# Substitutions in a minibinder against an Lrp/AsnC family transcriptional regulator

The target is an Lrp/AsnC family transcriptional regulator.

Target sequence: MNTEILKLIERDARLSDEQIATMIGSDAATVRAEIKKMEDEGIILAYKTTVNWERTNTESVTAMIDVKLTPQADRGFDRVAEKIYNFPEVKSVYLMSGAYDLSVIIEGRTMKEVAFFVSQKLAPIDSVISTATHFVLHKYKDTGVLFSKHAIDERSNCN

Starting binder sequence: GDDDDEDDAARRRRLRFLAGQAGAILRVVLYYKERAKGGDPYDQRQFRLTRRDLLMFLEEMRRN

In silico complex, binder last:
């Protein structure tokens, strides 16, 4: 496992093996082999692009949903989480240490679609006691990426 | 109790979740209603879309 390579790729997944090798004082073949190994071992799970949908014409809605569950024994939280994360609308599921048990991130085209997902798919799960939906009004920063970066200055071409 | 009581309880539970969702959507509609007064085309469009979503959701909720 090479954390220097992981940190570089996490910031910029488009870096070439040669660029990474130069940055860490290695050679491209070694970097390529280490990346391949970390992919095969499930340390590198995916390469994803962060998109600011708000700056496009596409309808997109994000909601954060607090979920309270009945008390769970054994792997009960894992079983409920699995039911939830298998829905394609669900982008994230976290087991939480606070007043609610799961935090669920949903993306949909409209708020109506998200609201019906909660009512028709989350709420009927037997162990779900209650939910609270928090629609995201604006994303300032997510996964280390600033969403307001270059927005106004680039569009206005003001210097 | 019996099956009728369980069905009524499930219906009441579903209606509580639906009402909660309607409240969440309304808060967004009110947010964009205020912002739309500023004249930004994005905010105006979001107000129209979110209001549409609320009205459609309430209509579907009343039918259920």
């Amino acid at each position: 496992m090479n954390t220097e390579i992981l940190k570089l790729i996490e910031r910029d997944a488009r870096l070439s093996d040669e660029q990474i090798a130069t940055m860490i004082g290695s050679d491209a073949a070694t970097v390529r082999a280490e990346i391949k190994k970390m992919e095969d071992e499930g340390i590198i799970l995916a390469y994803k692009t962060t998109v600011n949908w708000e700056r496009t014409n596409t309808e997109s809605v994000t909601a954060m949903i607090d979920v309270k569950l009945t008390p769970q024994a054994d792997r009960g939280f894992d079983r409920v989480a699995e039911k939830i994360y298998n829905f394609p609308e669900v982008k994230s599921v976290y087991l939480m240490s606070g007043a609610y048990d799961l935090s669920v991130i949903i993306e949909g085209r409209t708020m109506k679609e998200v609201a019906f997902f909660v009512s028709q798919k989350l709420a009927p799960i037997d162990s779900v006691i209650s939910t609270a939906t928090h629609f995201v009004l604006h994303k300032y920063k997510d996964t280390g990426v600033l969403f307001s970066k270059h927005a106004i200055d680039e569009r206005s071409n003001c210097n | 109790g019996d099956d009728d009581d369980e069905d009524d309880a499930a219906r009441r539970r579903r209606l509580r979740f639906l009402a909660g969702q309607a409240g969440a959507i309304l808060r967004v509609v009110l947010y964009y209603k205020e912002r739309a007064k500023g004249g930004d085309p994005y905010d105006q469009r979001q107000f129209r879309l979110t209001r549409r979503d609320l009205l459609m959701f309430l209509e579907e909720m009343r039918r259920n």

All structures and effects on binding described here are computed, not measured.

1. The substitution p.Phe57Val is best read as a predicted upgrade to binding. In binder helix 2, Phe57 lies against target Ala115 and Phe116, whereas valine meets target Lys112. In helix 1, Arg13 gains a hydrogen bond to the target's Ile125 backbone and Phe17 reaches target Val118 and Val128, so the smaller residue may let that helix settle closer. This mutant becomes the template, the best design so far.

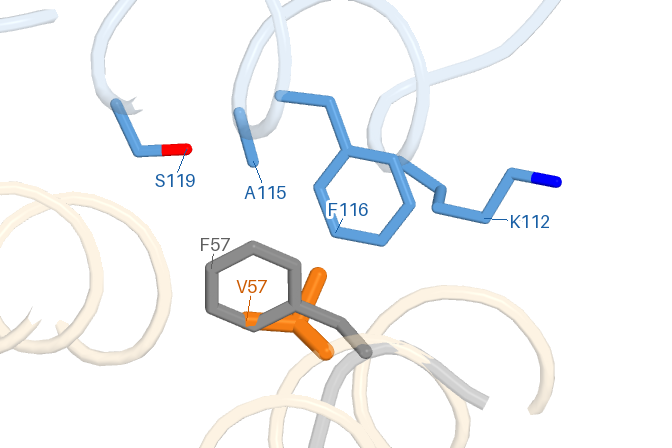
p.Phe57Val near target Lys112, Ala115 and Phe116, with the old side chain gray, the new one orange and target residues blue. The close-ups each come from a single predicted structure, whose polar contacts are dashed; the text counts only contacts that most of the models share.

2. With p.Arg13Lys, the binder is predicted to be far tighter than the template. Like arginine, lysine touches target Ala123 and hydrogen-bonds to the backbone of Ala123, Ile125 and Val128. Its compact ammonium group may suit these carbonyl oxygens better, and binder Arg16 and Phe17 now also reach target Ile129. The substitution is carried forward.

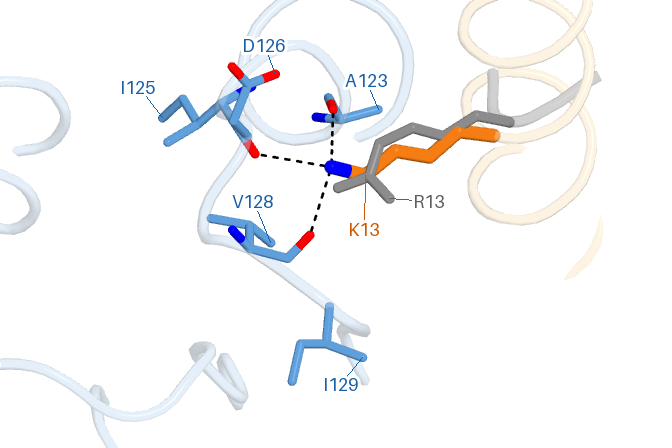
p.Arg13Lys beside target Ala123, Ile125 and Val128.

3. The expectation is that p.Phe47Tyr leaves binding essentially unchanged. Neither ring at this helix 2 position keeps a stable contact with the target, so the added hydroxyl has no evident partner there. The template is retained.

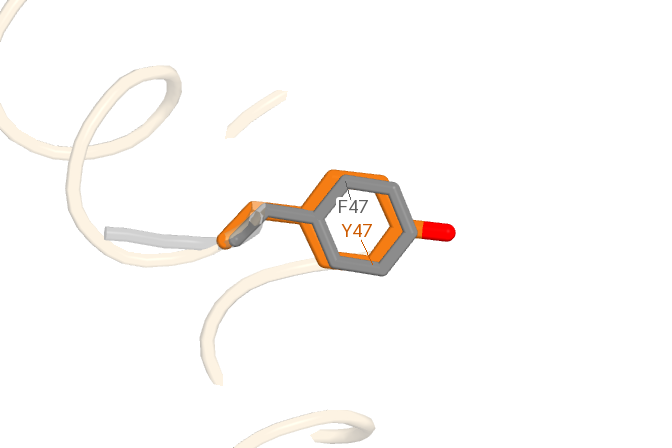
p.Phe47Tyr, with no target residue near enough to draw.

4. In brief, the prediction for p.Gln21Phe is far worse. Gln21, in helix 1, rests against target Ala115, Val118 and Thr133 and hydrogen-bonds to Thr133. Phenylalanine additionally reaches target Val114 and Phe135 but cannot form that bond, and binder Leu18 and Val57 lose contacts. The ring may wedge the surfaces apart, and it is not adopted.

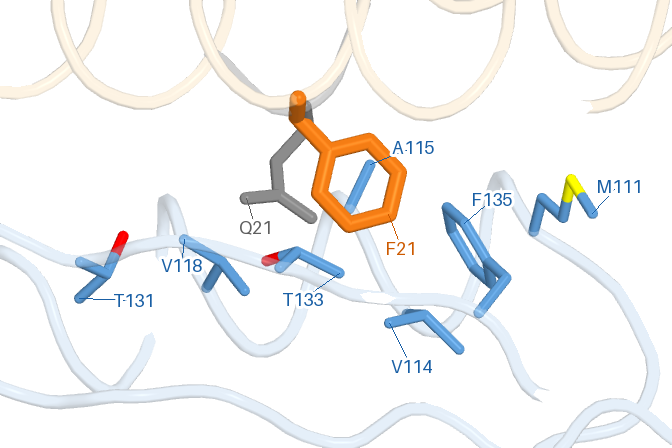
p.Gln21Phe among target Val114, Ala115, Val118, Thr133 and Phe135.

5. In this binder, p.Lys13Tyr, p.Phe17Tyr and p.Gln21Lys together greatly reduce predicted binding. The mutant cannot be placed reliably on the target, so its contacts are unknown. Helix 1 gives up its backbone-binding lysine, gains a hydroxyl on a closely packed ring and takes a positive charge at position 21. Any of these could contribute, and the template stands.

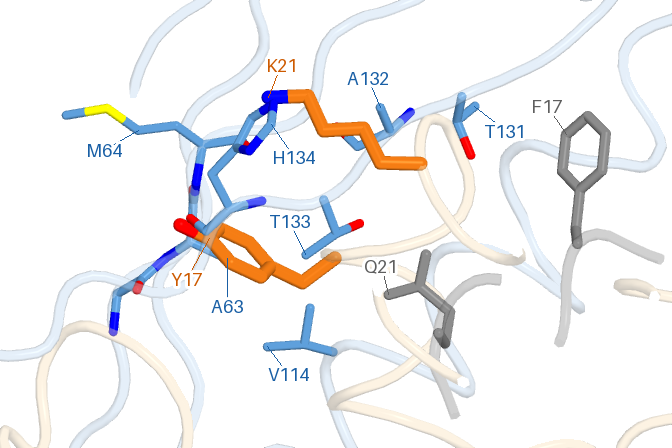
p.Phe17Tyr and p.Gln21Lys, laid onto the template's pose, near target Val114, Thr131 and Thr133.

6. For the mutant combining p.Gln21Glu, p.Arg27Glu and p.Thr50Ala, binding is expected to be stronger than the template's. Glu21, similar in shape to glutamine, keeps the same packing and the hydrogen bond to target Thr133. Position 27 in helix 1 loses a marginal contact with Thr133, and Ala50 in helix 2 only grazes target Met111, where threonine packs. Binder Arg45 gains a hydrogen bond to the target's Asn57 backbone. No substitution can be credited alone, and all three enter the template.

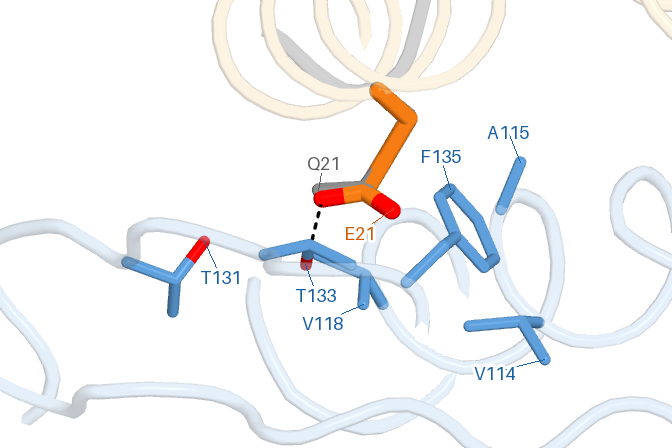
p.Gln21Glu beside target Ala115, Val118 and Thr133.

7. The substitution p.Leu49Lys can be regarded as neutral for predicted binding. Leu49, in helix 2, leans on target Glu59. Lysine offers a complementary charge but scarcely reaches it, and binder Arg45 loses its bond to target Asn57. The template keeps leucine.

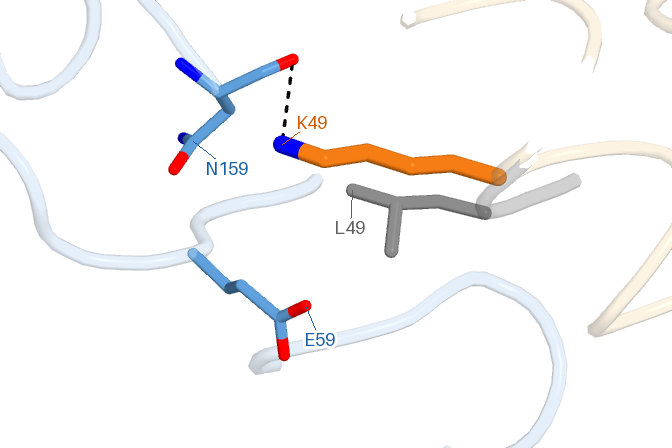
p.Leu49Lys near target Glu59 and Asn159.

8. With p.Lys13Arg, p.Ala19Ser and p.Ile25Tyr, all in helix 1, the binder is predicted to be far looser than the template. Arg13 keeps the backbone bonds but reverses the favorable change of mutant 2, while position 19 stays off the interface. Tyr25 adds target Ala115 to isoleucine's partners, Met111 and Phe135. Binder Glu21 trades packing against target Ala115 and Val118 for hydrogen bonds to Thr131 and the Ala132 backbone, possibly through crowding by the ring. None is kept.

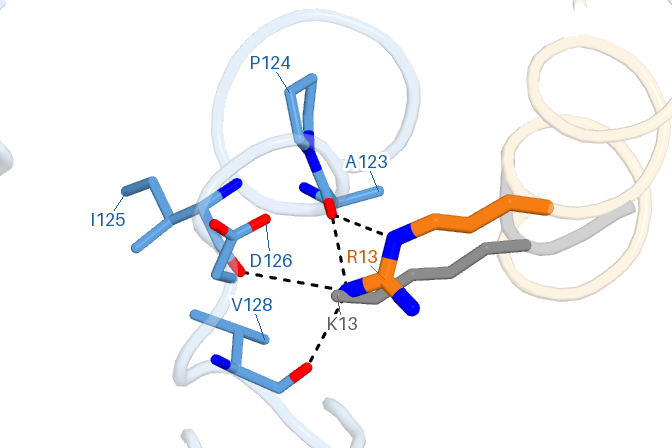
p.Lys13Arg beside target Ala123, Ile125 and Val128.

9. The expectation is that p.Leu49Phe leaves binding about the same. The ring takes over leucine's contact with target Glu59, apparently gaining little from extra nonpolar surface against a charged residue. Binder Asp53 comes near the like-charged Glu59, and binder Arg45 loses its bond to target Asn57. The template is unchanged.

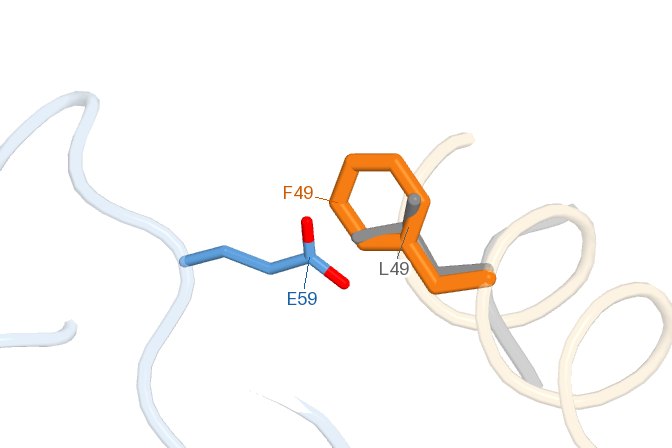
p.Leu49Phe against target Glu59.

10. In a word, the prediction for p.Lys13Thr, p.Arg14His and p.Arg52Leu together is worse. Thr13 appears too short to reach the target backbone, and Leu52 in helix 2 forfeits the salt bridge to target Glu59. In helix 1, His14 rests on target Ser119, which arginine only brushes, but Phe17 and Leu18 lose some packing. These effects cannot be separated, and the mutant is set aside.

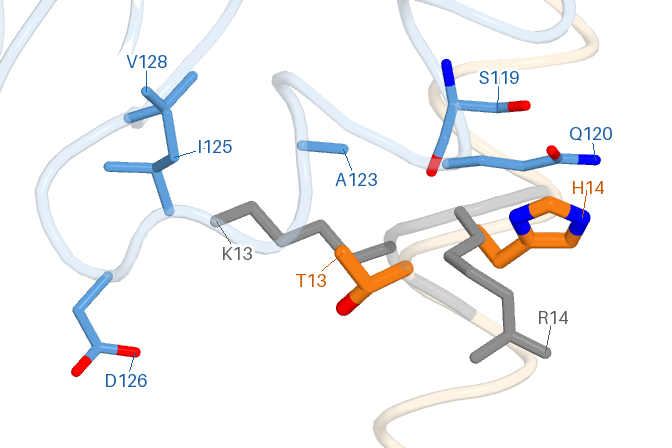
p.Lys13Thr and p.Arg14His near target Ser119, Ala123, Ile125 and Val128.

11. In this binder, p.Met56Glu does not appreciably alter computed binding. Both side chains extend from helix 2 to lie along target Lys112, and glutamate adds a salt bridge to it. The cost of stripping water from the charges may cancel that gain. Methionine stays.

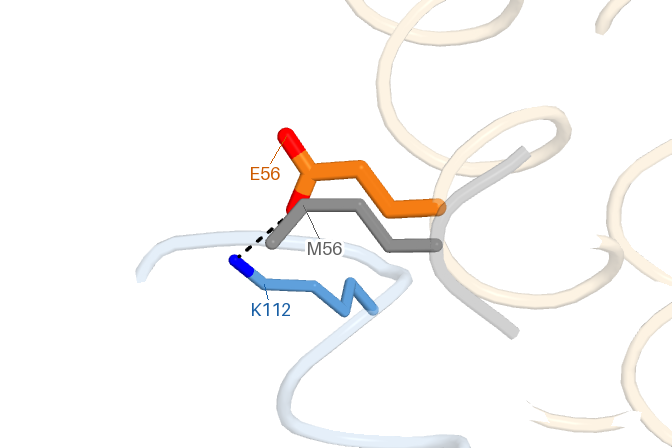
p.Met56Glu beside target Lys112.

12. For the p.Ile25Phe mutant, binding is expected to be much weaker than the template's. Phenylalanine keeps isoleucine's contacts with target Met111 and Phe135 and extends to Lys112 and Ala115, while binder Asp53 gains a bond to the target's Lys112 backbone. These added contacts do not explain the loss, although the ring may be too bulky for the site. Isoleucine is retained.

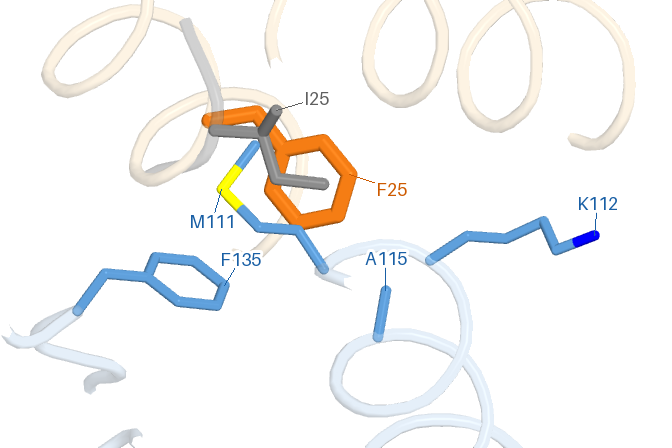
p.Ile25Phe among target Met111, Lys112, Ala115 and Phe135.

13. The substitution p.Ile25Gln amounts to a large predicted downgrade to binding. Glutamine still touches target Met111 and Phe135 and hydrogen-bonds to the Met111 backbone, while binder Leu18 parts from target Ala115. Burying an amide between hydrophobic residues probably costs more than the bond returns. The template stands.

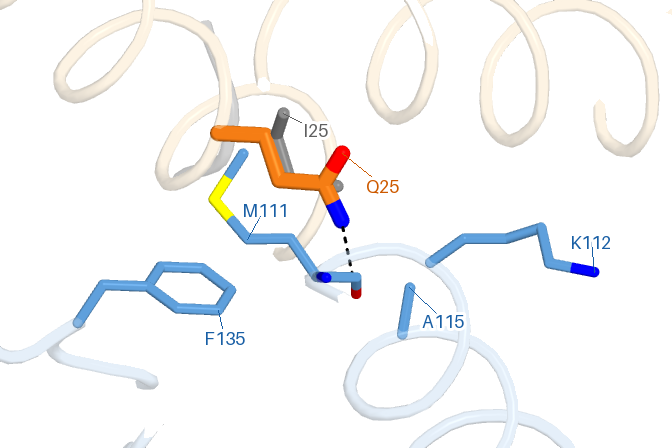
p.Ile25Gln beside target Met111 and Phe135.

14. With p.Tyr31Trp, the binder is predicted to be on par with the template. Either ring at this helix 1 position covers target Leu137, and the larger one finds no further partner. Tyrosine remains.

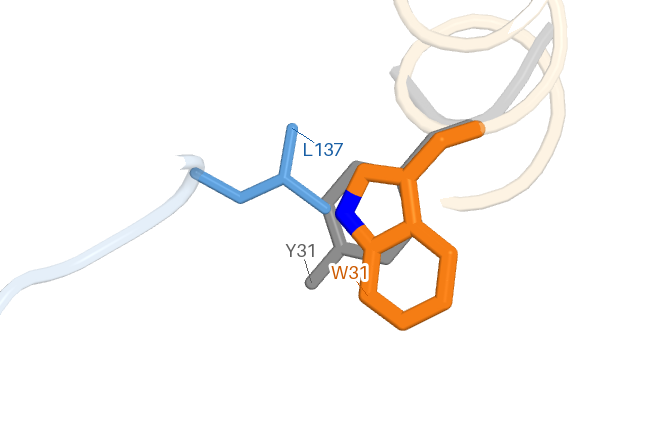
p.Tyr31Trp against target Leu137.

15. The expectation is that p.Lys13Met, p.Ile25Tyr and p.Tyr31Val together weaken binding severely. No dependable bound arrangement emerges, so contacts offer no explanation. Methionine cannot donate lysine's hydrogen bonds, tyrosine again puts a ring at position 25, and valine offers less surface to target Leu137. Their shares are unresolved, and none is carried forward.

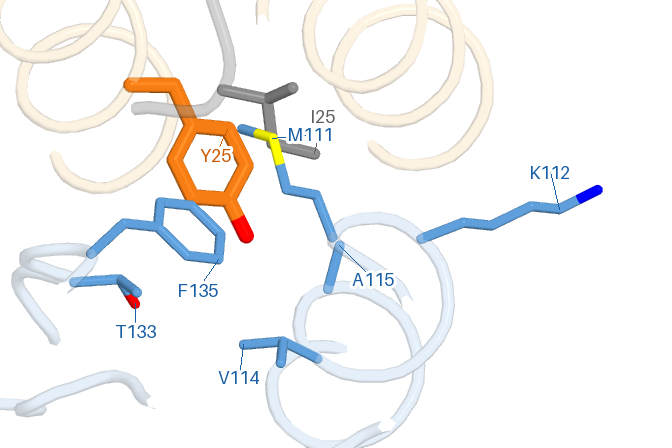
p.Ile25Tyr near target Met111, Ala115 and Phe135.

16. Summed up in a word, the prediction for p.Val28Trp is worse. Val28, in helix 1, sits against target Met111, Phe135 and Leu137. Tryptophan keeps these partners and adds Val136, and binder Ala50 closes onto target Met111. The contacts alone do not account for the decline, but this hydrophobic patch may fit a compact residue better. The template keeps valine.

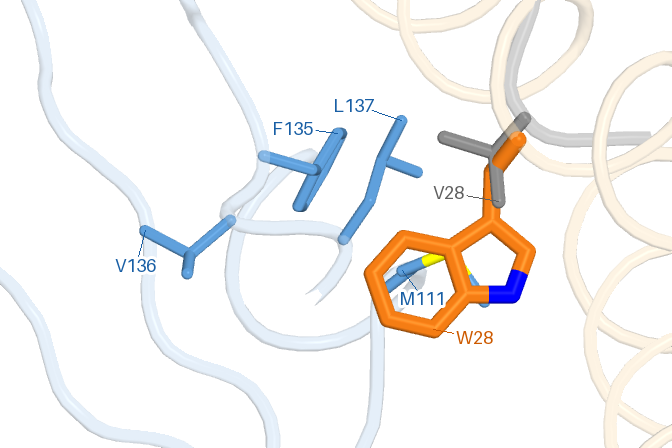
p.Val28Trp among target Met111, Phe135, Val136 and Leu137.

17. In this binder, p.Phe17Pro sharply reduces modelled binding. Phe17 spans target Val118, Ala123 and Val128 through Thr131, whereas proline reaches only Ser119 and Ala123. Binder Lys13 also loses its bonds to target Ala123 and Ile125. Proline lacks a backbone amide hydrogen and may distort helix 1 as well as removing the ring. It is not adopted.

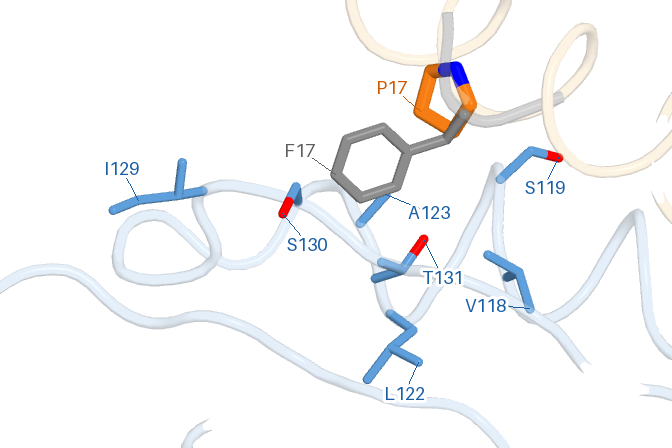
p.Phe17Pro near target Val118, Ser119, Ala123 and Thr131.

The best design overall is mutant 6, which carries p.Arg13Lys, p.Gln21Glu, p.Arg27Glu, p.Thr50Ala and p.Phe57Val. It is predicted to bind far better than the starting binder, and its interface is modelled with confidence.

Final binder sequence: GDDDDEDDAARRKRLRFLAGEAGAILEVVLYYKERAKGGDPYDQRQFRLARRDLLMVLEEMRRN

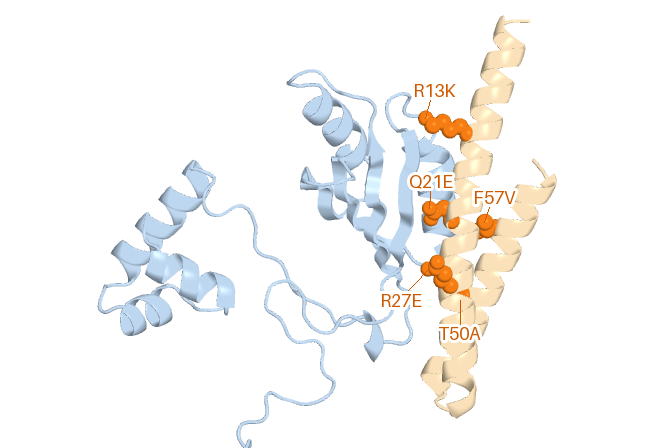
The final complex, with the target pale blue, the binder pale orange and side chains that differ from the start as orange spheres.

Against this target, the predictions favor an interface carried mainly by one face of binder helix 1. Position 13 does best with lysine, which donates hydrogen bonds to the target backbone at Ala123, Ile125 and Val128. Position 17 favors phenylalanine, bridging a target helix and strand, and position 21 suits glutamate or glutamine, bonded to target Thr133. Positions 25 and 28 favor compact, branched hydrophobic residues, isoleucine and valine respectively, against target Met111 and Phe135.

In helix 2, valine is preferred to phenylalanine at position 57, and the Arg52 salt bridge to target Glu59 may help, although no mutant isolates it. Binder positions 31, 47, 49 and 56 tolerate the single substitutions tried without clear gain. The predictions argue against aromatic rings at binder positions 21, 25 and 28, a polar amide at 25 and proline at 17. They favor side chains that match each site in size and polarity over those that merely touch more of the target.